User: The target is an NAD(P)-dependent dehydrogenase (short-subunit alcohol dehydrogenase family) from Nonomuraea rubra.

Target: MDVRDPHSWQDLATKVRTTYGRLDLLVNNAGVSTRADLLSTTDDDWDRILRTNLWAPWAGIRTFIEDLTTSPRASVVNIGSIYGHLPPPPPPAPPSSVAYQVSKAGLHMLTRTAAVELAPRGIRVNAVLPGVFVTPLLQDLPAEQLRPRIERAPMARPGDPADVAAAVCYLASPQASFVTGVLLPVDGGYTAS

Starting minibinder: MRRREERLTVIIINAEHLDRGDREFREAIERQLIAIGREALRQGLVDRAIIFFSDDREIELRR

Folding the sequences together gives this model.
């Protein structure tokens, strides 16, 4: 599907309703970026990144609002970023573009707004803010580029996809039944210091 | 005791159109989505976890 296209959302909603019948948990994890600085970010990258990372989560909530309302335990979890909260370190290259950073900051506010407005429907809306994560492919980068980003976090190690999964599942669980509108860092202390 | 209808979660997660861009970023997002879906199944939060991708793939994860 193309999350930038309203027709793709309508088609997906039809498929969910006819094939699966209900929706209890919506995870918005769409994310695109470029490795461009402030002045090299293009208009096309700007529009594409905001459309994908910010507009699409809103469109998804709007599309599935009635399905979520009928769930007895509806939850939405948005995947934000520490770089929606704090700017990344400067040179040699930022880990994300300004459009990515702005899109994730916007997603954090959308999370809070949706949590407030959808609480009367029994729908909780929260976000997880991942920190620095290194994949096996990123291990090929020069250590001098990657190590300072990892060591900025007090725990001084990269996160694991399982760390994010545990946080998402807590927020989606009945144990979080009084938790809505929270922006939860999973960042080894990066945003705390 | 109540009956439980099968709980169904649709994890609507769009892996972005990064096929021209950062392959490493796309792969990291896919691993994260799979980890989320598997953990939700392991905890019994959902009975089914489905991931929808922007390249028209649809993956159903199983316990």
């Amino acid at each position: 599907m193309d999350v930038r296209d309203p027709h793709s959302w309508q088609d997906l909603a039809t498929k969910v309703r006819t094939t699966y019948g209900r929706l209890d948990l919506l995870v918005n994890n769409a994310g695109v970026s470029t490795r461009a600085d402030l002045l090299s970010t293009t208009d096309d990258d700007w529009d594409r990144i905001l459309r994908t990372n910010l507009w699409a989560p809103w469109a998804g909530i709007r599309t599935f609002i009635e399905d979520l309302t009928t769930s007895p335990r509806a939850s939405v979890v948005n995947i934000g970023s520490i770089y929606g909260h704090l700017p990344p370190p400067p040179p040699p290259a930022p880990p994300s573009s300004v459009a990515y950073q702005v899109s994730k900051a916007g997603l954090h506010m959308l999370t809070r707004t949706a949590a407030v407005e959808l609480a009367p429907r029994g729908i909780r809306v929260n976000a997880v803010l991942p920190g620095v994560f290194v994949t096996p492919l990123l291990q090929d980068l020069p250590a001098e580029q990657l190590r300072p980003r990892i060591e900025r976090a007090p725990m001084a190690r990269p996160g694991d996809p399982a760390d994010v999964a545990a946080a998402v599942c807590y927020l989606a669980s009945p144990q979080a039944s009084f938790v809505t509108g929270v922006l939860l860092p999973v960042d080894g202390g990066y945003t705390a210091s | 005791m109540r009956r439980r209808e099968e709980r169904l979660t649709v994890i609507i997660i769009n892996a972005e159109h990064l096929d021209r861009g950062d392959r490493e970023f796309r792969e990291a997002i896919e691993r994260q989505l799979i980890a989320i879906g598997r953990e939700a199944l392991r905890q019994g939060l959902v009975d089914r976890a489905i991931i929808f991708f922007s390249d028209d793939r649809e993956i159903e994860l199983r316990r």

Advisor: All structures and binding outcomes here are computed predictions, untested by experiment.

User: Judge the binder mutant E16T, E39R, L45I: does binding drop? Glu16 touches target Gly31 and Val32; Glu39, Ala165 and Cys169; Leu45, Cys169 and Ser173.

Advisor: No, predicted binding climbs, making this the template. Thr16 makes only faint contact, but Arg39 adds target Ala166 and Ile45 adds Ala172. Fuller coverage of that helix may help.

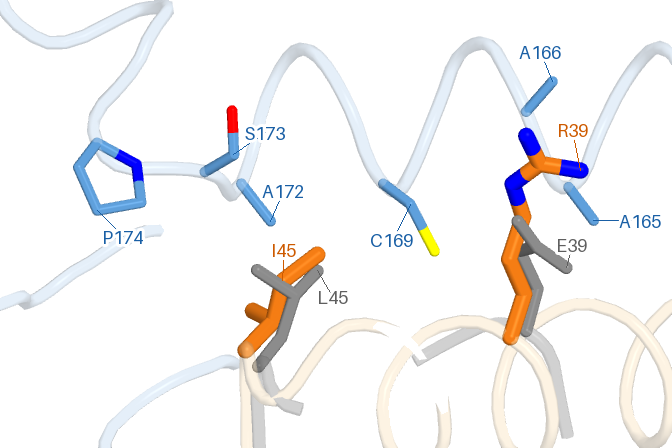
L45I and E39R near target Ala166, Cys169 and Ala172, with old side chains gray, new ones orange and target residues blue. These views use one predicted model apiece and draw its polar contacts as dashes; the text follows the consensus of the predictions, so the two can differ.

User: Do L8R, I11V and D19L strengthen binding? Leu8 meets target Asp24 and Arg73; Ile11, Val16, Leu23 and Leu26; Asp19, Val32.

Advisor: No, predicted binding stays about the same, so the template stands. Arg8 keeps target Asp24, and Leu19 adds Ser33. Val11 preserves the first strand's packing and backbone pairing, probably explaining the tolerance.

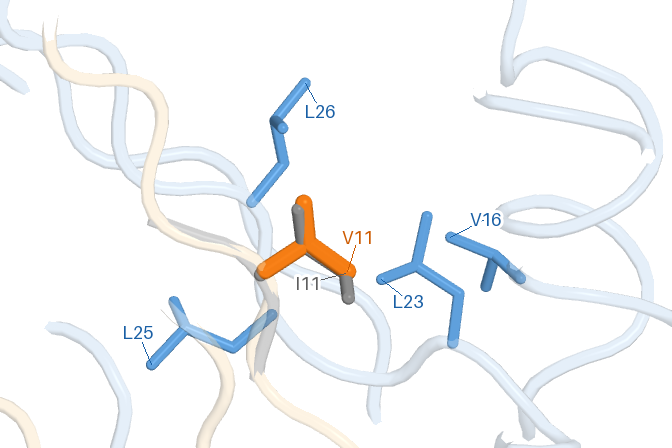
I11V beside target Val16, Leu23 and Leu26.

User: Is binding lost with E6N, N14D and A15G? Glu6 grazes target Arg22, Asn14 and Ala15 hydrogen-bond to Asn29, and Ala15 touches Val3.

Advisor: No, it's predicted to be preserved, and the template stays. Asn6 and Asp14 only graze the target, and Gly15 lets go, suggesting these Asn29 bonds are dispensable.

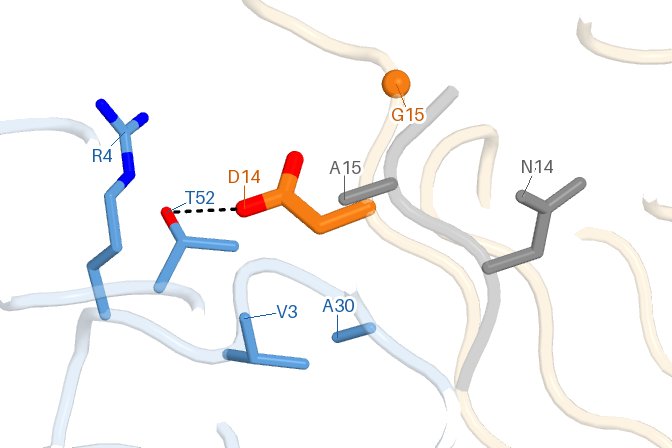
A15G and N14D near target Val3 and Ala30.

User: Is binding worse or better with E6P, R39V and E58D? Glu6 grazes target Arg22, Arg39 covers Ala165, Ala166 and Cys169, and Glu58 bonds to Lys15 and Tyr20.

Advisor: Worse, as modelled, and the binder shifts. Val39 loses target Ala166; Asp58 keeps the Lys15 salt bridge but loses Tyr20. Both side chains may be too short.

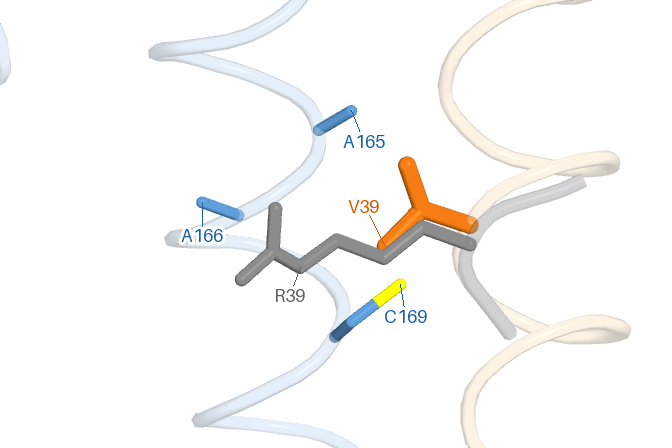
R39V beside target Ala165, Ala166 and Cys169.

User: Any benefit from V10Y, A35F and Q43Y? Val10 rests on target Leu25; on the binder's helix, Ala35 meets target Pro161 and Gln43 grazes Cys169.

Advisor: None; they're a large predicted liability. Phe35 and Tyr43 pack against those same partners, but Tyr10 hardly engages Leu25. The rings may be too bulky here.

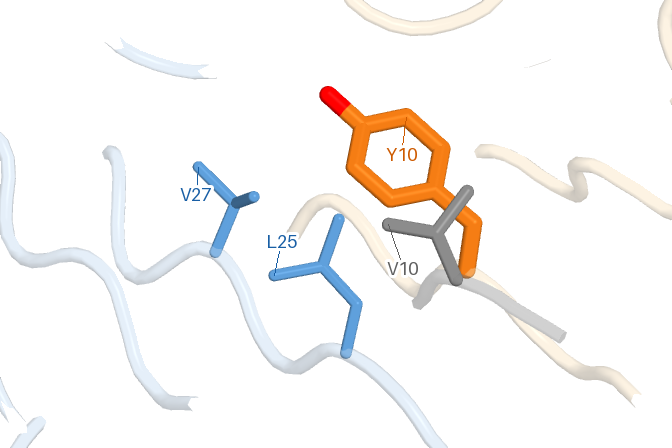
V10Y beside target Leu25 and Val27.

User: Do L8F, L18Q and I50F disrupt association? Leu8 touches target Asp24 and Arg73; Leu18, Arg4; Ile50, Tyr20.

Advisor: Yes, predicted association weakens. Phe8 moves to target Arg22, Gln18 brushes Ser33, and Phe50 keeps Tyr20. Losing the original loop packing may contribute.

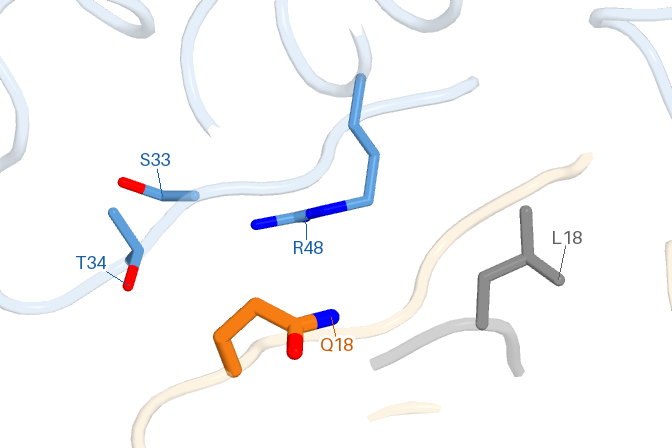
L18Q near target Ser33, Thr34 and Arg48.

User: Judge E6Q, V46K, F52I: does binding drop? Glu6 and Val46 graze target Arg22 and Leu25 respectively; Phe52, on the second strand, contacts Leu12 and Val16.

Advisor: Yes, predicted binding drops sharply, and the binder repositions. Gln6 and Ile52 hold no contact, while Lys46 approaches target Arg73. Lost packing and charge repulsion are plausible causes.

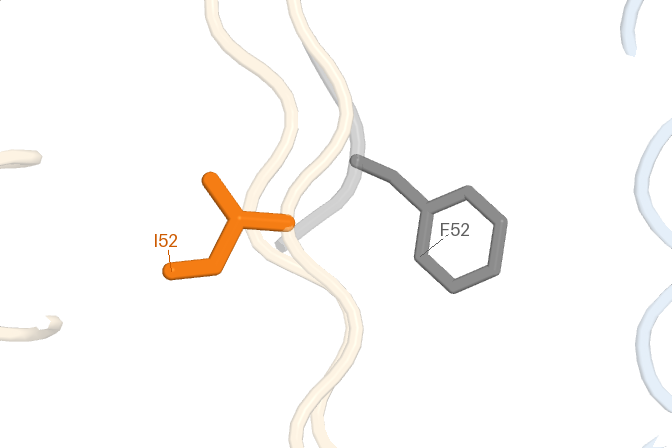
F52I, with no target residue close enough to draw.

User: Do E6Y, L8E and E24L strengthen binding? Glu6 grazes target Arg22, Leu8 meets Asp24 and Arg73, and Glu24 touches Pro136.

Advisor: No, predicted binding gets weaker. Tyr6 and Leu24 keep similar contacts, but Glu8 only skims target Arg22 and Asp24. An acid may sit poorly beside that aspartate.

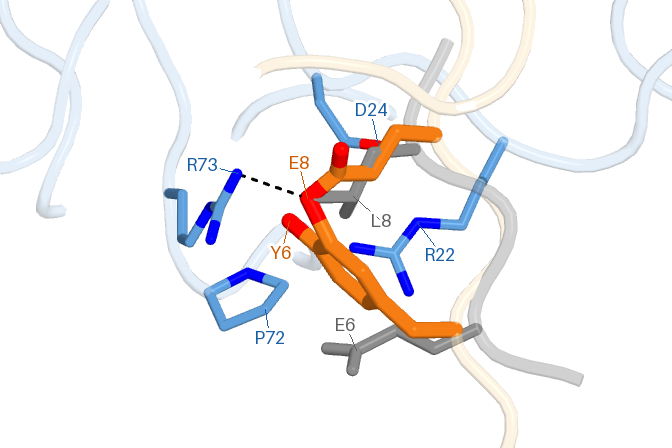
L8E and E6Y near target Arg22, Asp24 and Arg73.

User: Is binding lost with T9E, D56M and E58V? Thr9 pairs with the target backbone at Asp24 and Leu25; Asp56 bonds to Met1; Glu58, to Lys15 and Tyr20.

Advisor: Yes, predicted binding declines steeply. Glu9 rests on target Tyr20, Met56 on Met1, and Val58 disengages. All three positions lose their polar bonds, probably loosening the interface.

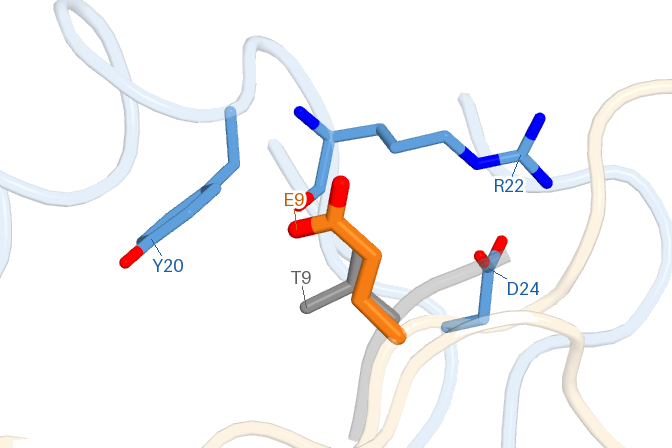
T9E near target Tyr20, Arg22 and Asp24.

User: Is binding worse or better with L18Y, I50L and F53Y? Leu18 touches target Arg4; Ile50, Tyr20; Phe53, the Met1 backbone.

Advisor: Worse, by prediction. Leu50 and Tyr53 keep their partners, but Tyr18 finds none, so the loop substitution may contribute.

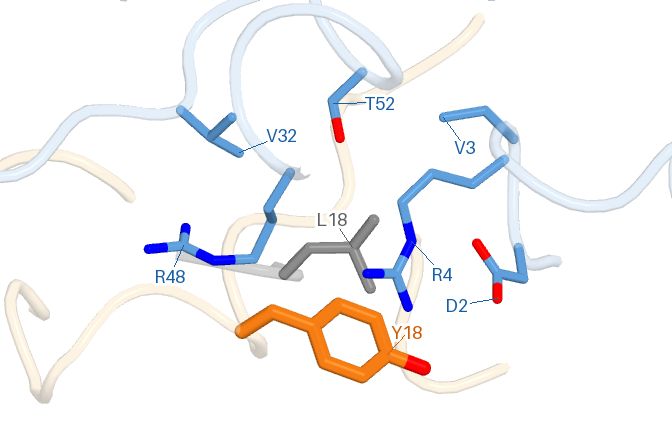
L18Y near target Arg4 and Val32.

User: Any benefit from T9N, D19G and L33F? Thr9 pairs with target Asp24 and Leu25, Asp19 touches Val32, and Leu33 meets Asn29.

Advisor: None; they're a predicted liability. Phe33 keeps target Asn29, but Gly19 detaches, and binder Asn9 and Ile13 lose backbone bonds, suggesting a strand fraying at both ends.

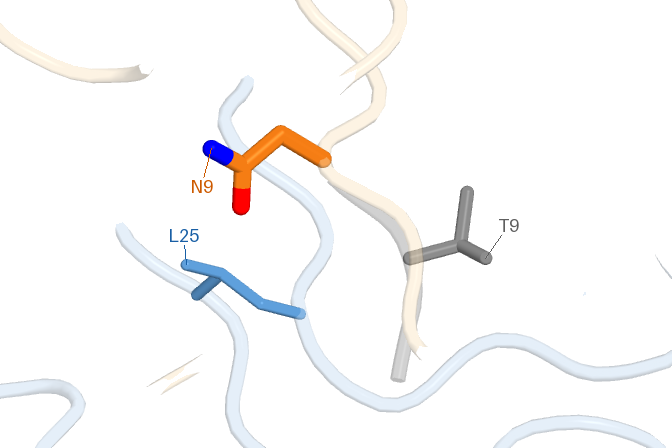
T9N beside target Leu25.

User: Do N14D, E24A and F25L disrupt association? Asn14 bonds to target Asn29; on the binder's helix, Glu24 touches target Pro136 and Phe25 grazes Gly31 and Thr135.

Advisor: No, predicted association improves, and this becomes the template. The new side chains make only light contact, leaving the gain poorly explained. Binder Ile13 and Ala15 now reach target Met1 and Ala30, perhaps reflecting closer seating.

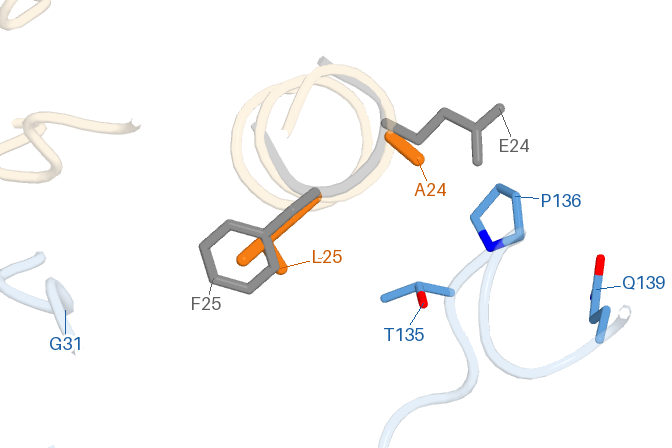
E24A and F25L near target Thr135 and Pro136.

User: Judge I11Y, I45T, F52Y: does binding drop? Ile11 contacts target Val16 and Leu23; Ile45, Cys169, Ala172 and Ser173; Phe52, Leu12 and Val16.

Advisor: Yes, predicted binding drops greatly. Tyr11 touches target Val27 but loses backbone pairing, Thr45 keeps only Ala172, and Tyr52 only Leu12. These largely nonpolar patches may disfavor hydroxyls or added bulk.

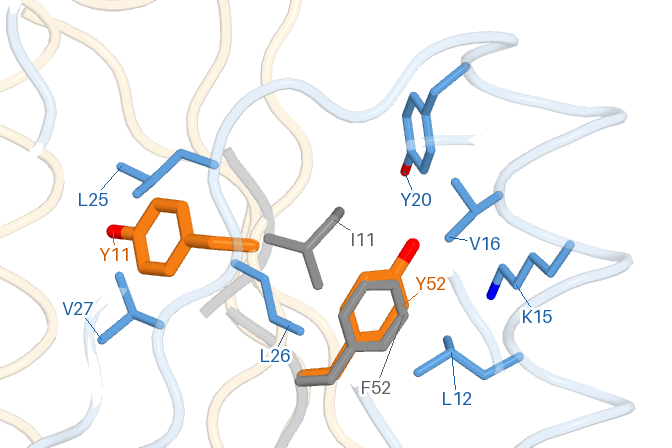
I11Y and F52Y near target Leu12, Val16 and Val27.

User: Do T9I, R39S and I50V strengthen binding? Thr9 pairs with target Asp24 and Leu25, Arg39 covers Ala165, Ala166 and Cys169, and Ile50 meets Tyr20.

Advisor: No, modelled binding weakens. Ile9 and Val50 touch target Tyr20, but the Leu25 backbone bond disappears and Ser39 merely skims the helix. Either loss could matter.

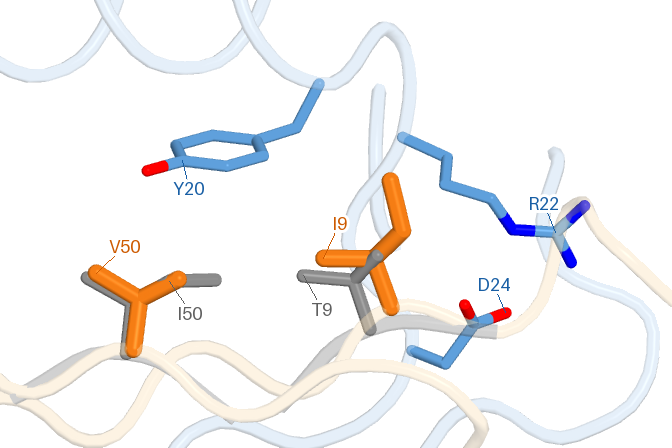
T9I and I50V near target Tyr20, Arg22 and Asp24.

User: Is binding lost with D14S, I36W and I50R? Asp14 grazes target Asn29, Ile36 sits against Ala165 and Val168, and Ile50 meets Tyr20.

Advisor: Yes, predicted binding declines severely. Ser14 makes faint contacts, Arg50 hydrogen-bonds to target Tyr20, and Trp36 moves to Leu25 and Ala172 as the binder shifts. Tryptophan probably overfills the space between the helices.

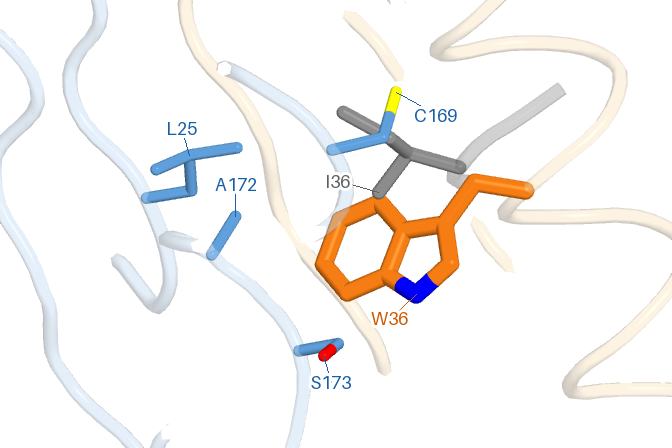
I36W near target Leu25 and Ala172.

User: Is binding worse or better with D14N, H17M and L33R? Asp14 grazes target Asn29, Leu33 packs against it, and His17 has no stable partner.

Advisor: Far worse, as predicted. Asn14 and Arg33 keep similar contacts, and Met17 brushes target Val32 and Ser33. The contacts don't explain this, though burying arginine's charge could be costly.

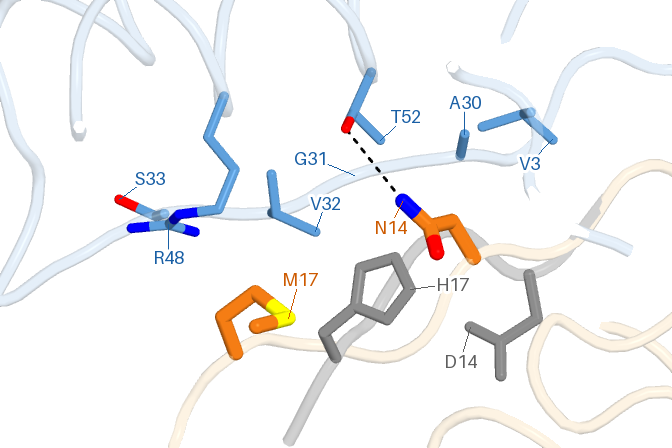
H17M and D14N near target Ala30, Val32 and Ser33.

User: Any benefit from R3K, L8R and F52Q? Arg3 has no stable partner; Leu8 touches target Asp24 and Arg73; Phe52, Leu12 and Val16.

Advisor: Yes, a predicted benefit, making this the template. Lys3 stays free, Arg8 contacts target Asp24 despite nearby Arg73, and Gln52 meets Met1 and Leu12. Binder Arg4 and Arg48 gain contacts with target Tyr20, which may help, but no substitution is isolated.

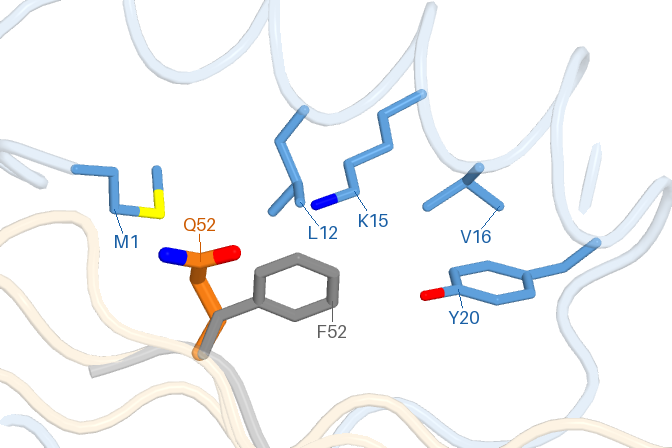
F52Q near target Met1, Leu12 and Val16.

User: Which design is best overall?

Advisor: This last template, predicted to bind far better than the start. It carries R3K, L8R, N14D, E16T, E24A, F25L, E39R, L45I and F52Q.

Final sequence: MRKREERRTVIIIDATHLDRGDRALREAIERQLIAIGRRALRQGIVDRAIIQFSDDREIELRR

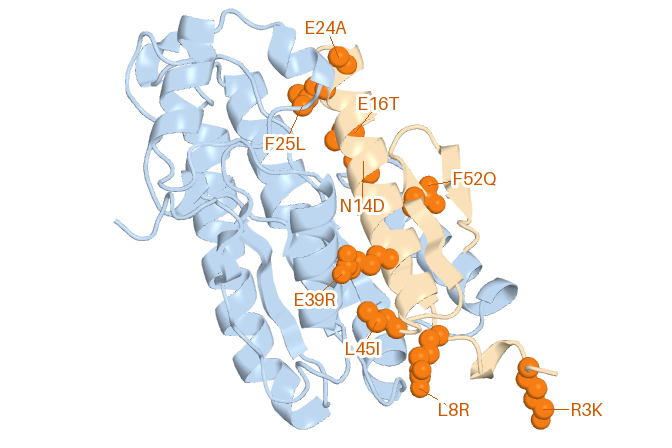
The final complex, target pale blue and binder pale orange, with side chains changed from the start as orange spheres.

User: What does this target want from a binder?

Advisor: The predictions favor a binder strand, Thr9 through Ile13, paired with the target backbone from Asp24 to Asn29. It suits beta-branched side chains: threonine at 9, valine at 10, and isoleucine or valine at 11.

Against the target helix around Ala165 and Cys169, they favor aliphatic Ile36 and Ile45 plus long Arg39. Binder Ile50 and Glu58 hold target Tyr20, with Glu58 also pairing with Lys15, while binder Phe53 and Asp56 bond to the Met1 backbone. Position 52 need not be aromatic, since glutamine serves.

Because substitutions come in groups, individual warnings are tentative. The predictions disfavor large rings at binder positions 10, 11 and 36, short side chains at 39 and 58, glutamate at 8, positive charge at 33 or 46, and replacing Thr9 or Ile50.